Student: The target is a CULT domain-containing protein from Thermodesulfobacteriota, or possibly one domain of it: MYAFRNGGRQGDETTPSVRQKIEKKAGEDEALFCKSCSNRITHRDQTISVSGSHTHTFFNPDGIVFELGCFRNAPGCLPAGEVTSEFTWFSGHVWCFALCRVCGVHLGWHYEMGESVFLGLILARLRE

The starting binder is this nanobody: EVQLVESGGGLVQAGGSLRLSCVASGITSSYNMMAWYRQPPGNERDWVATILGSSGVYADSVKGRFTVSRDNAKNTLYLQMNSLEPEDTATYYCWDGDYEIWGQGTLVTVSS

Modelled complex:
């Protein structure tokens, strides 16, 4: 019982200019891409808060600063490496690396606590 | 200043082996994510392998033939390439994902 075709929005008018912008905006203005290879990583509707905030700033042992955004899902990521709790930035969570599925660059970390899963993605490595 | 310098490229016959090295200066931690990429002549750069701590993740085209490893005491990333095929001919680049820097590349030519 669906009125949609070609991913269009329900009730949208189809003038040439409005239709062109709507078709161009069918999820793409809200998508987040790998900065290095333009692979689609996630979408802004996957944004979540963890420990009271969507964004978090952390340091690695070399003093490199990572500003993370937290996401429920990121289909463009590949979880990689062994799962560990060592040095976790999110208490109670185990983690592994999250790589871009296409180009393999490190985009962040895949976190788990029980059945709960989220991704902490390095915002500087994503683009709109 | 962080620099990456690749070496070990050359001409090798199909079925042969070659080990590439990437010496990293100015990097002091084993937490750095590093990777190998390759650019075949006239083509775009392709991902080859990424090292995460002591574990490697590989592109499908090289799984079982290539092994990435790291010697933290020497600040050196290695790519052991076995069972080489002509399709492996490329300039191989080292990448550090934390500093977002590339090496200059080393050419590997696999002859049939």

Where do they meet?

Tutor: The target offers a largely hydrophobic strand surface, including A80, W95, F97 and L99, bordered by a loop from C103 to H106 and another carrying E82, E86 and F87. The site also takes in its N60, D62, I64, F66 and R125. Numbering is sequential along each chain, with no antibody scheme. All structures and binding outcomes here are computed estimates, and none has been measured.

Student: The first step combines the binder mutations T50W, L52F and Y99V. How does that rank against the starting design?

Tutor: Below it, by prediction. Originally, T50 and L52 in CDR2 rest on the target's L99, A80 and F97, while Y99 in CDR3 touches its I64. The variant has no reliable pose. Bulkier rings may crowd the strands, but no single mutation can be blamed. The start remains the running best.

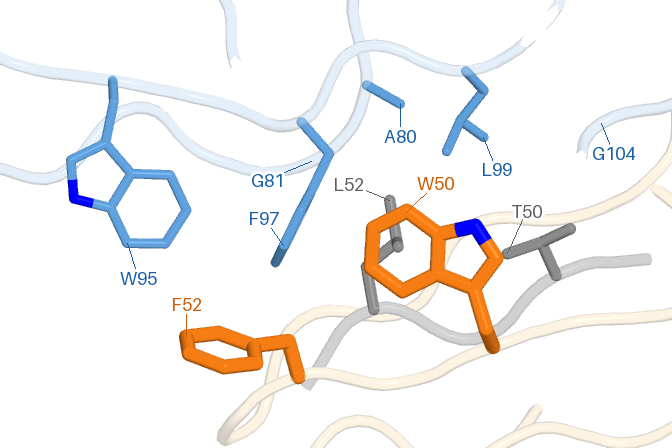
L52F and T50W near the target's A80, F97 and L99, with old side chains gray, new ones orange and target residues blue. In every panel, a dashed line is a polar contact in that particular model; only those that persist from model to model count as bonds in the text.

Student: Is M33F, in CDR1, an improvement over the running best?

Tutor: No, it is predicted to be on par. M33 lies against the target's H106, but the complex with phenylalanine is too uncertain to say what the ring touches. Methionine stays.

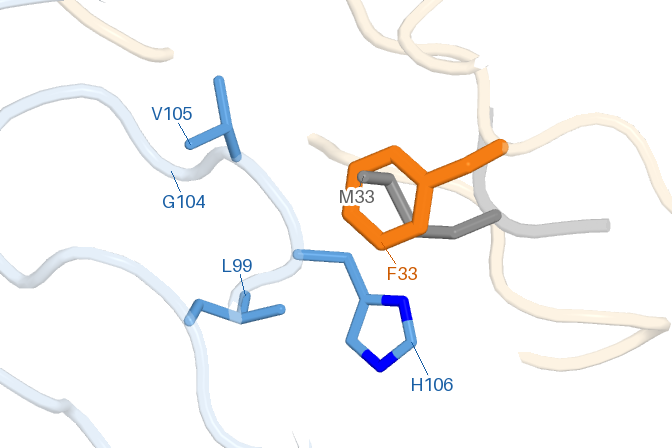
M33F beside the target's L99, V105 and H106.

Student: If Y99R is made, does binding suffer?

Tutor: No, predicted binding improves. Like tyrosine, arginine packs on the target's I64, and it adds a salt bridge to D62. Its long hydrocarbon stem and charged tip plausibly suit this pairing of a greasy residue and an acid. The binder's D98 also gains contacts with the target's F66 and R125. Y99R is carried forward.

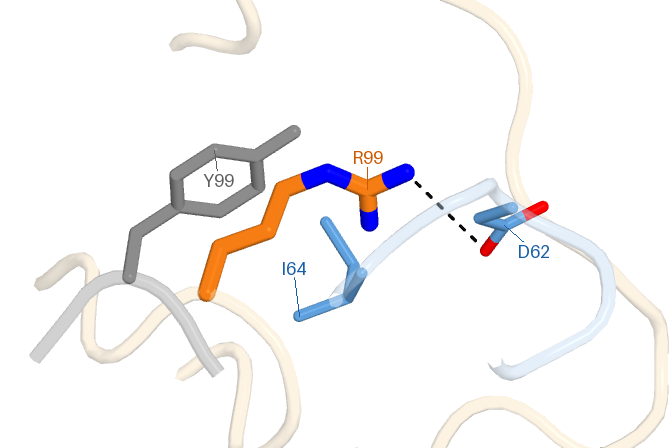
Y99R with the target's D62 and I64.

Student: What does T50R do to the interaction?

Tutor: It loosens it in the model. T50 sits on the target's L99, and arginine leaves no trustworthy pose. A long, charged side chain probably fits poorly against this hydrophobic spot, so threonine stays.

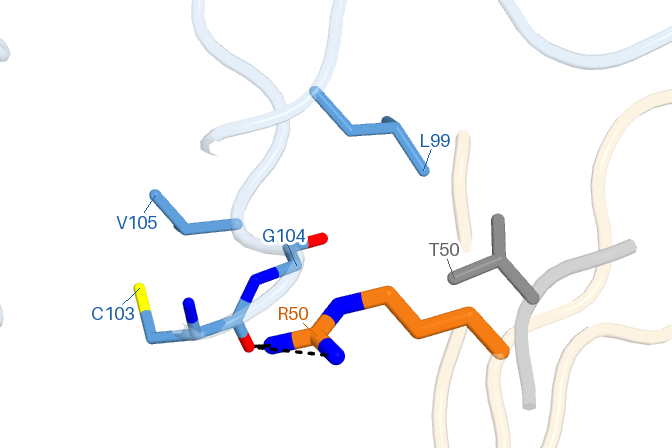
T50R near the target's L99, C103 and G104.

Student: Where does W95Y, at the base of the binder's CDR3, rank against the running best?

Tutor: Level with it, in the predictions. The tryptophan leans on the target's V105, whereas the smaller tyrosine makes no lasting contact. The binder's Y31 and S55 also lose hydrogen bonds to the target's E86 and E82. Those contacts appear dispensable here, but with no gain, tryptophan stays.

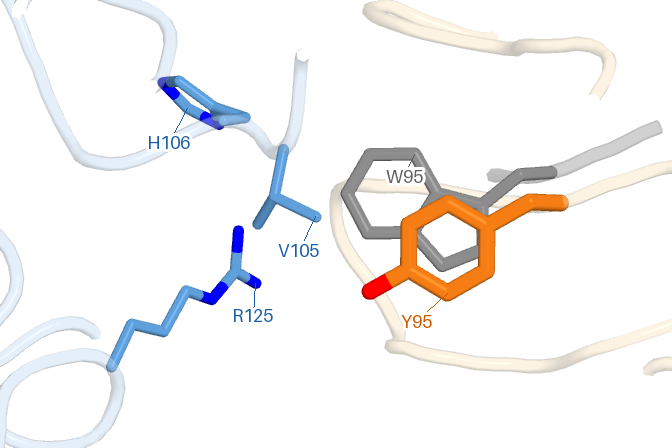
The binder's W95Y with the target's V105, H106 and R125.

Student: Is V57M, in CDR2, an improvement?

Tutor: No, it is a predicted step backward. V57 packs against the target's A80, and with methionine the binder cannot be placed with confidence. There may be too little room for a longer side chain. Valine is kept.

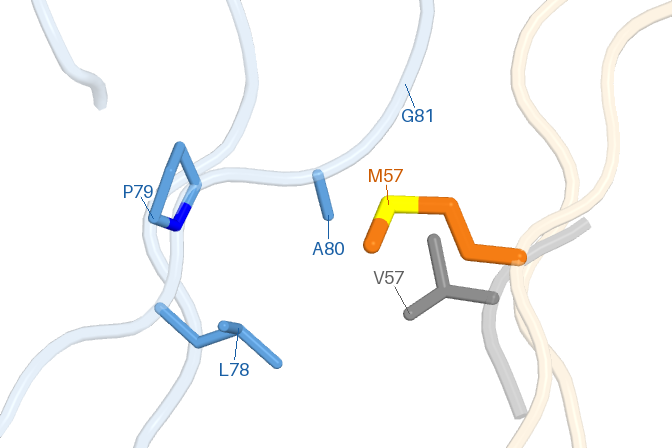
V57M near the target's L78, A80 and G81.

Student: Does binding suffer with R99A?

Tutor: Yes, it is expected to. Alanine cannot form arginine's salt bridge to the target's D62 and has far less surface to offer I64, and the pose becomes uncertain. That supports the inference that reach and charge matter here. R99 stays.

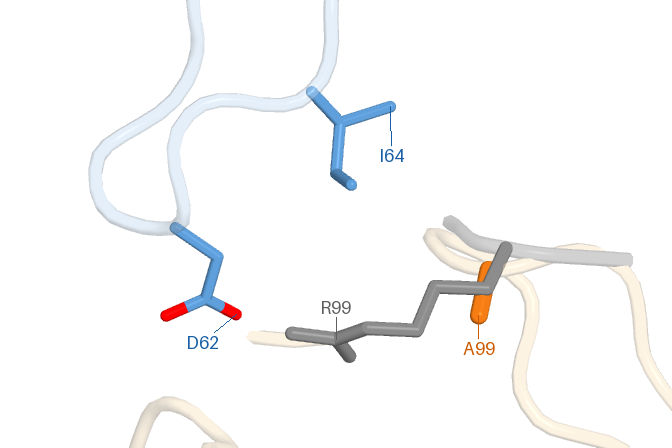
R99A with the target's D62 and I64, the variant laid onto the earlier design's pose.

Student: What does M33F do now, with R99 in place?

Tutor: It tightens the modelled interaction greatly. Where methionine touches only the target's H106, phenylalanine also reaches F97 and L99, a hydrophobic patch suited to a flat ring. The binder's W47 and L52 gain packing on the target's L99 and W95, though some hydrogen bonds to its glutamates go. The earlier M33F variant differs only at position 99, so perhaps arginine settles the binder enough for the ring to pay off. F33 joins the running best.

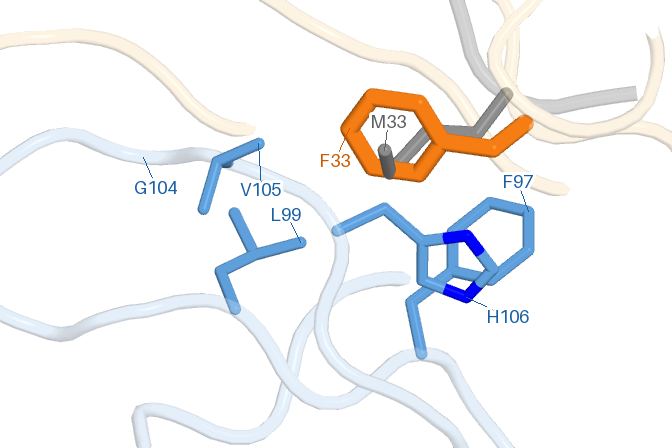
M33F among the target's F97, L99 and H106.

Student: How does V57A rank against that design?

Tutor: Far below it, as computed. Valine touches the target's A80, but alanine holds no consistent contact. The pose shifts, and the binder's Y31 leaves the target's T84, E86 and W95, picking up P61. Valine seems to brace this arrangement of CDR2, and it stays.

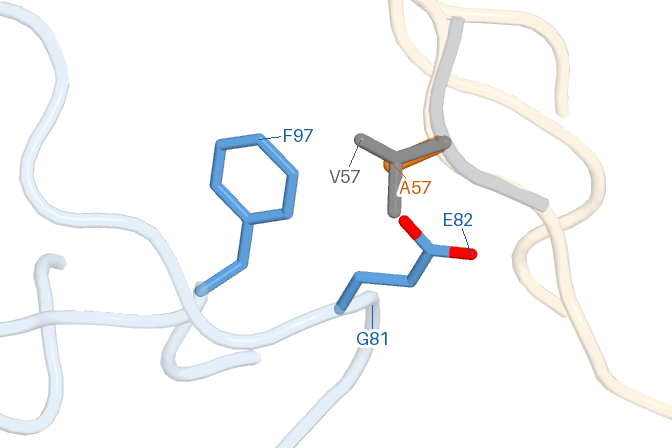
V57A near the target's G81, E82 and F97, the old binder laid onto the new pose.

Student: Are L52Q, G56E and V57A together an improvement?

Tutor: Yes, a predicted improvement. L52 packs on the target's G81, W95, C96 and F97, with a backbone hydrogen bond to E82. Glutamine keeps the W95 and F97 packing and instead hydrogen bonds to the target's W109, whose ring NH can partner an amide. E56 only grazes the target, where glycine has no steady contact, and A57 now rests on its A80 and F97. Since V57A alone fares badly, its new neighbours presumably change how the loop sits, though their separate roles are unknown. All three are carried forward.

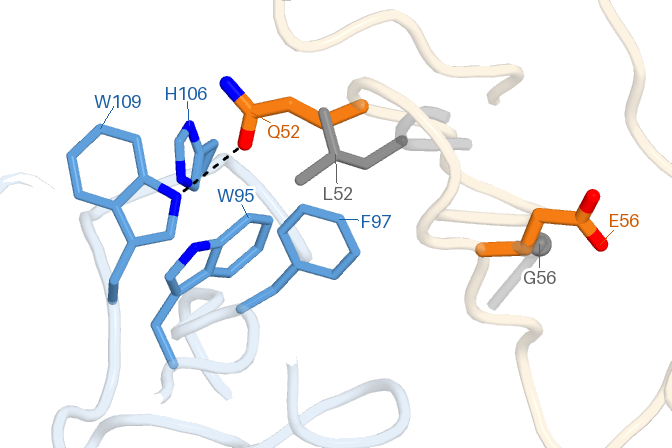
L52Q and G56E with the target's W95, F97 and W109, the old binder laid onto the new pose.

Student: If A57L is made, does binding suffer?

Tutor: Yes, severely, the predictions say. Alanine's methyl lies against the target's A80 and F97, and leucine yields no dependable pose. In this version of the loop, the space probably cannot take a large side chain. A57 stays.

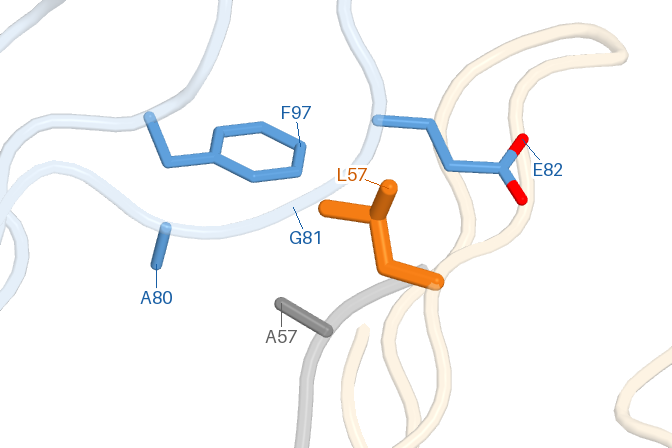
A57L near the target's A80, G81 and F97.

Student: What does D98L, in CDR3, do to the interaction?

Tutor: It loosens it sharply in the model. Aspartate hydrogen bonds to the target's N60 and packs on F66. Leucine packs on F66 and I64 but cannot make that bond. In CDR1, the binder's N32 also loses its hydrogen bonds to the target's N60 and D62, and S29 its backbone bond to D62. Aspartate seems to support a polar network that extra packing cannot replace, and it is retained.

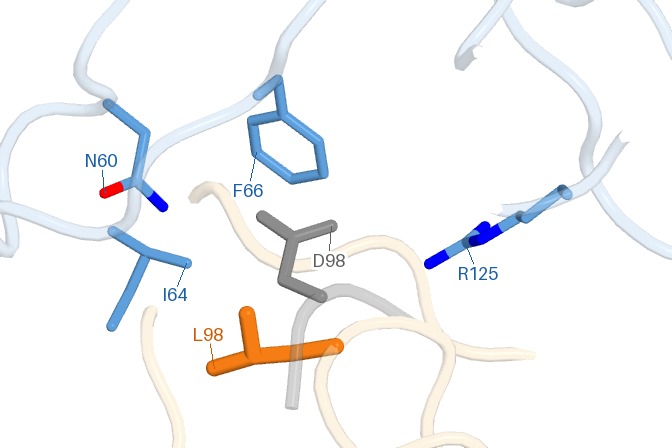
D98L with the target's N60, I64 and F66.

Student: How do Y31M, S55G and E100I together rank against the running best?

Tutor: Far below it, by prediction. Y31 packs on the target's P61 and F87, S55 on its W95 and F97, and E100 on its R125. The variant gives up an aromatic ring, a small packing side chain and a negative charge beside an arginine, and no convincing pose emerges. Any of these could be responsible, and none of the mutations is kept.

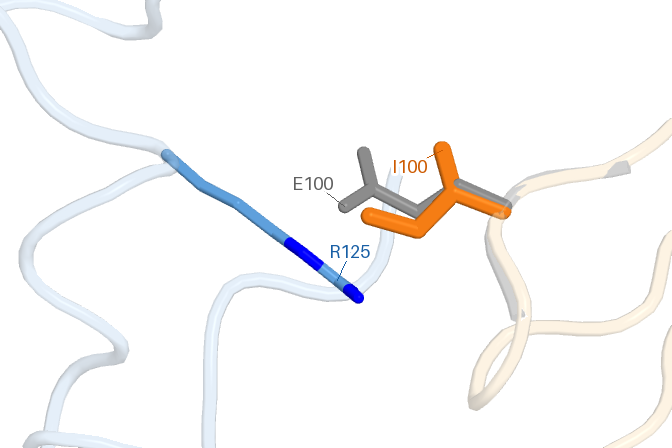
E100I beside the target's R125, the variant laid onto the earlier design's pose.

Student: Is the CDR2 combination G53L, S54T and S55V an improvement?

Tutor: No, it is a predicted step backward. G53 only brushes the target's E86, while leucine packs on its E86, F87 and W95. T54 preserves serine's hydrogen bonds to E86, and V55 adds the target's G81 and T84 to serine's contacts. Yet the binder's N32 again loses its bonds to the target's N60 and D62, and S29 trades its backbone bond to D62 for a side-chain one. The added bulk may nudge CDR1 out of place, though the mutations cannot be judged separately. The running best stands.

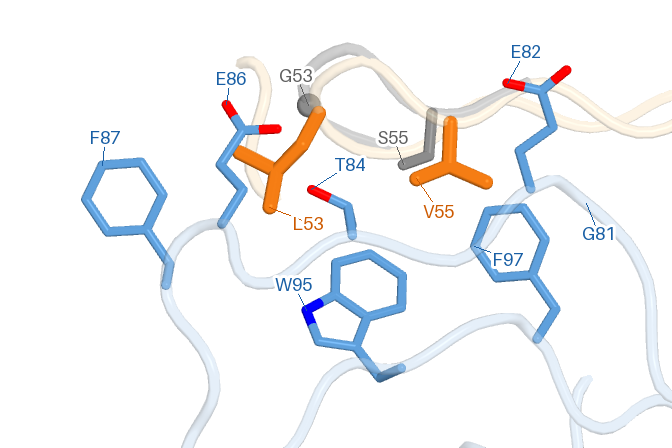
S55V and G53L with the target's T84, E86, F87, W95 and F97.

Student: Does binding suffer with S29N, in CDR1?

Tutor: No, it is expected to hold steady. S29 makes a backbone hydrogen bond to the target's D62, whereas asparagine just skims P61 and D62. That bond appears expendable, which suggests that the N32 bonds are the more important CDR1 loss in the earlier steps. Serine stays.

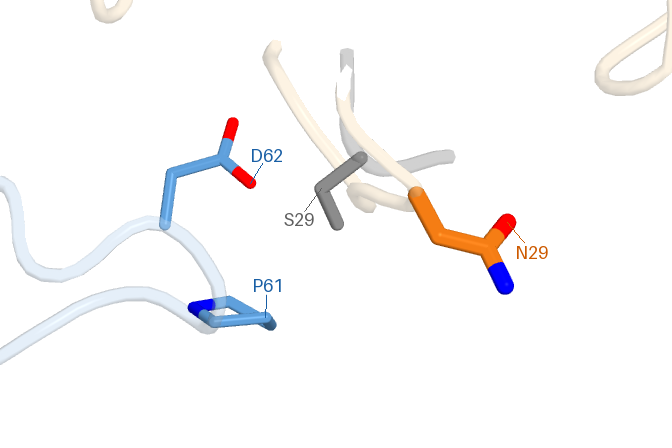
S29N near the target's P61 and D62.

Student: What does A57T do to the interaction?

Tutor: It greatly loosens the computed interaction. Alanine fits against the target's A80 and F97, and threonine leaves the pose unresolved. Together with the leucine result, this suggests that even modest branching is too much in this version of the loop, and the hydroxyl may also lack a partner. Alanine remains.

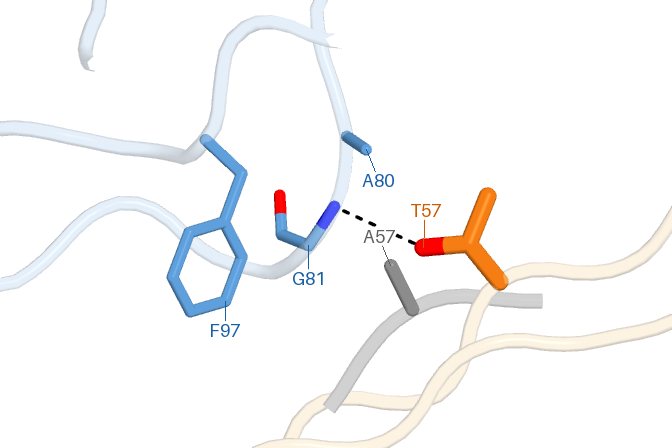
A57T near the target's A80, G81 and F97.

Student: Which design comes out best overall?

Tutor: The one carrying M33F, L52Q, G56E, V57A and Y99R. It is predicted to bind far better than the start, with a confidently modelled interface: EVQLVESGGGLVQAGGSLRLSCVASGITSSYNFMAWYRQPPGNERDWVATIQGSSEAYADSVKGRFTVSRDNAKNTLYLQMNSLEPEDTATYYCWDGDREIWGQGTLVTVSS

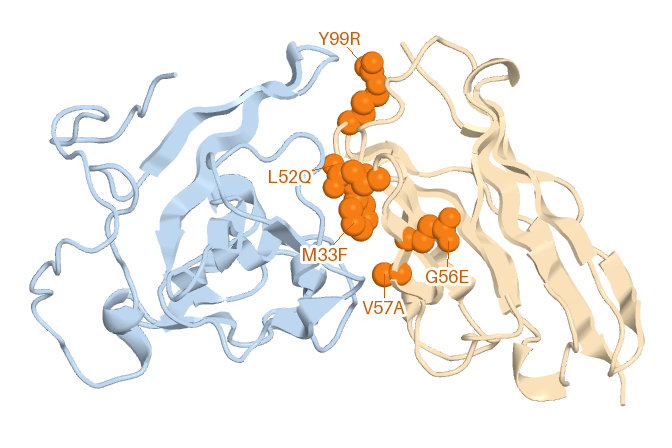
The whole final complex, with the target pale blue, the binder pale orange and side chains that differ from the start as orange spheres.

Student: So what does this target want from a binder?

Tutor: The predictions favor a close fit on the hydrophobic strands, with polar anchors beside it. The clearest gains come from arginine at binder position 99, spanning the target's I64 and D62, and, in its company, phenylalanine at 33, covering the target's F97, L99 and H106. They also favor aspartate at 98, which bonds to the target's N60 and seems to keep the binder's N32 in place.

In CDR2, they favor Q52, E56 and A57 as a set, with glutamine reaching the target's W109 and alanine tucked against its A80 and F97. Position 57 depends on its neighbours: valine does best beside L52 and G56, and alanine beside Q52 and E56. Binder positions 29 and 95 tolerate the substitutions tried, while Y31, S55 and E100 are tested only in groups.

The predictions argue against arginine at 50, long side chains at 57, alanine at 99, added bulk across 53 to 55, and trading the hydrogen bonds around the target's N60 and D62 for more hydrophobic contact.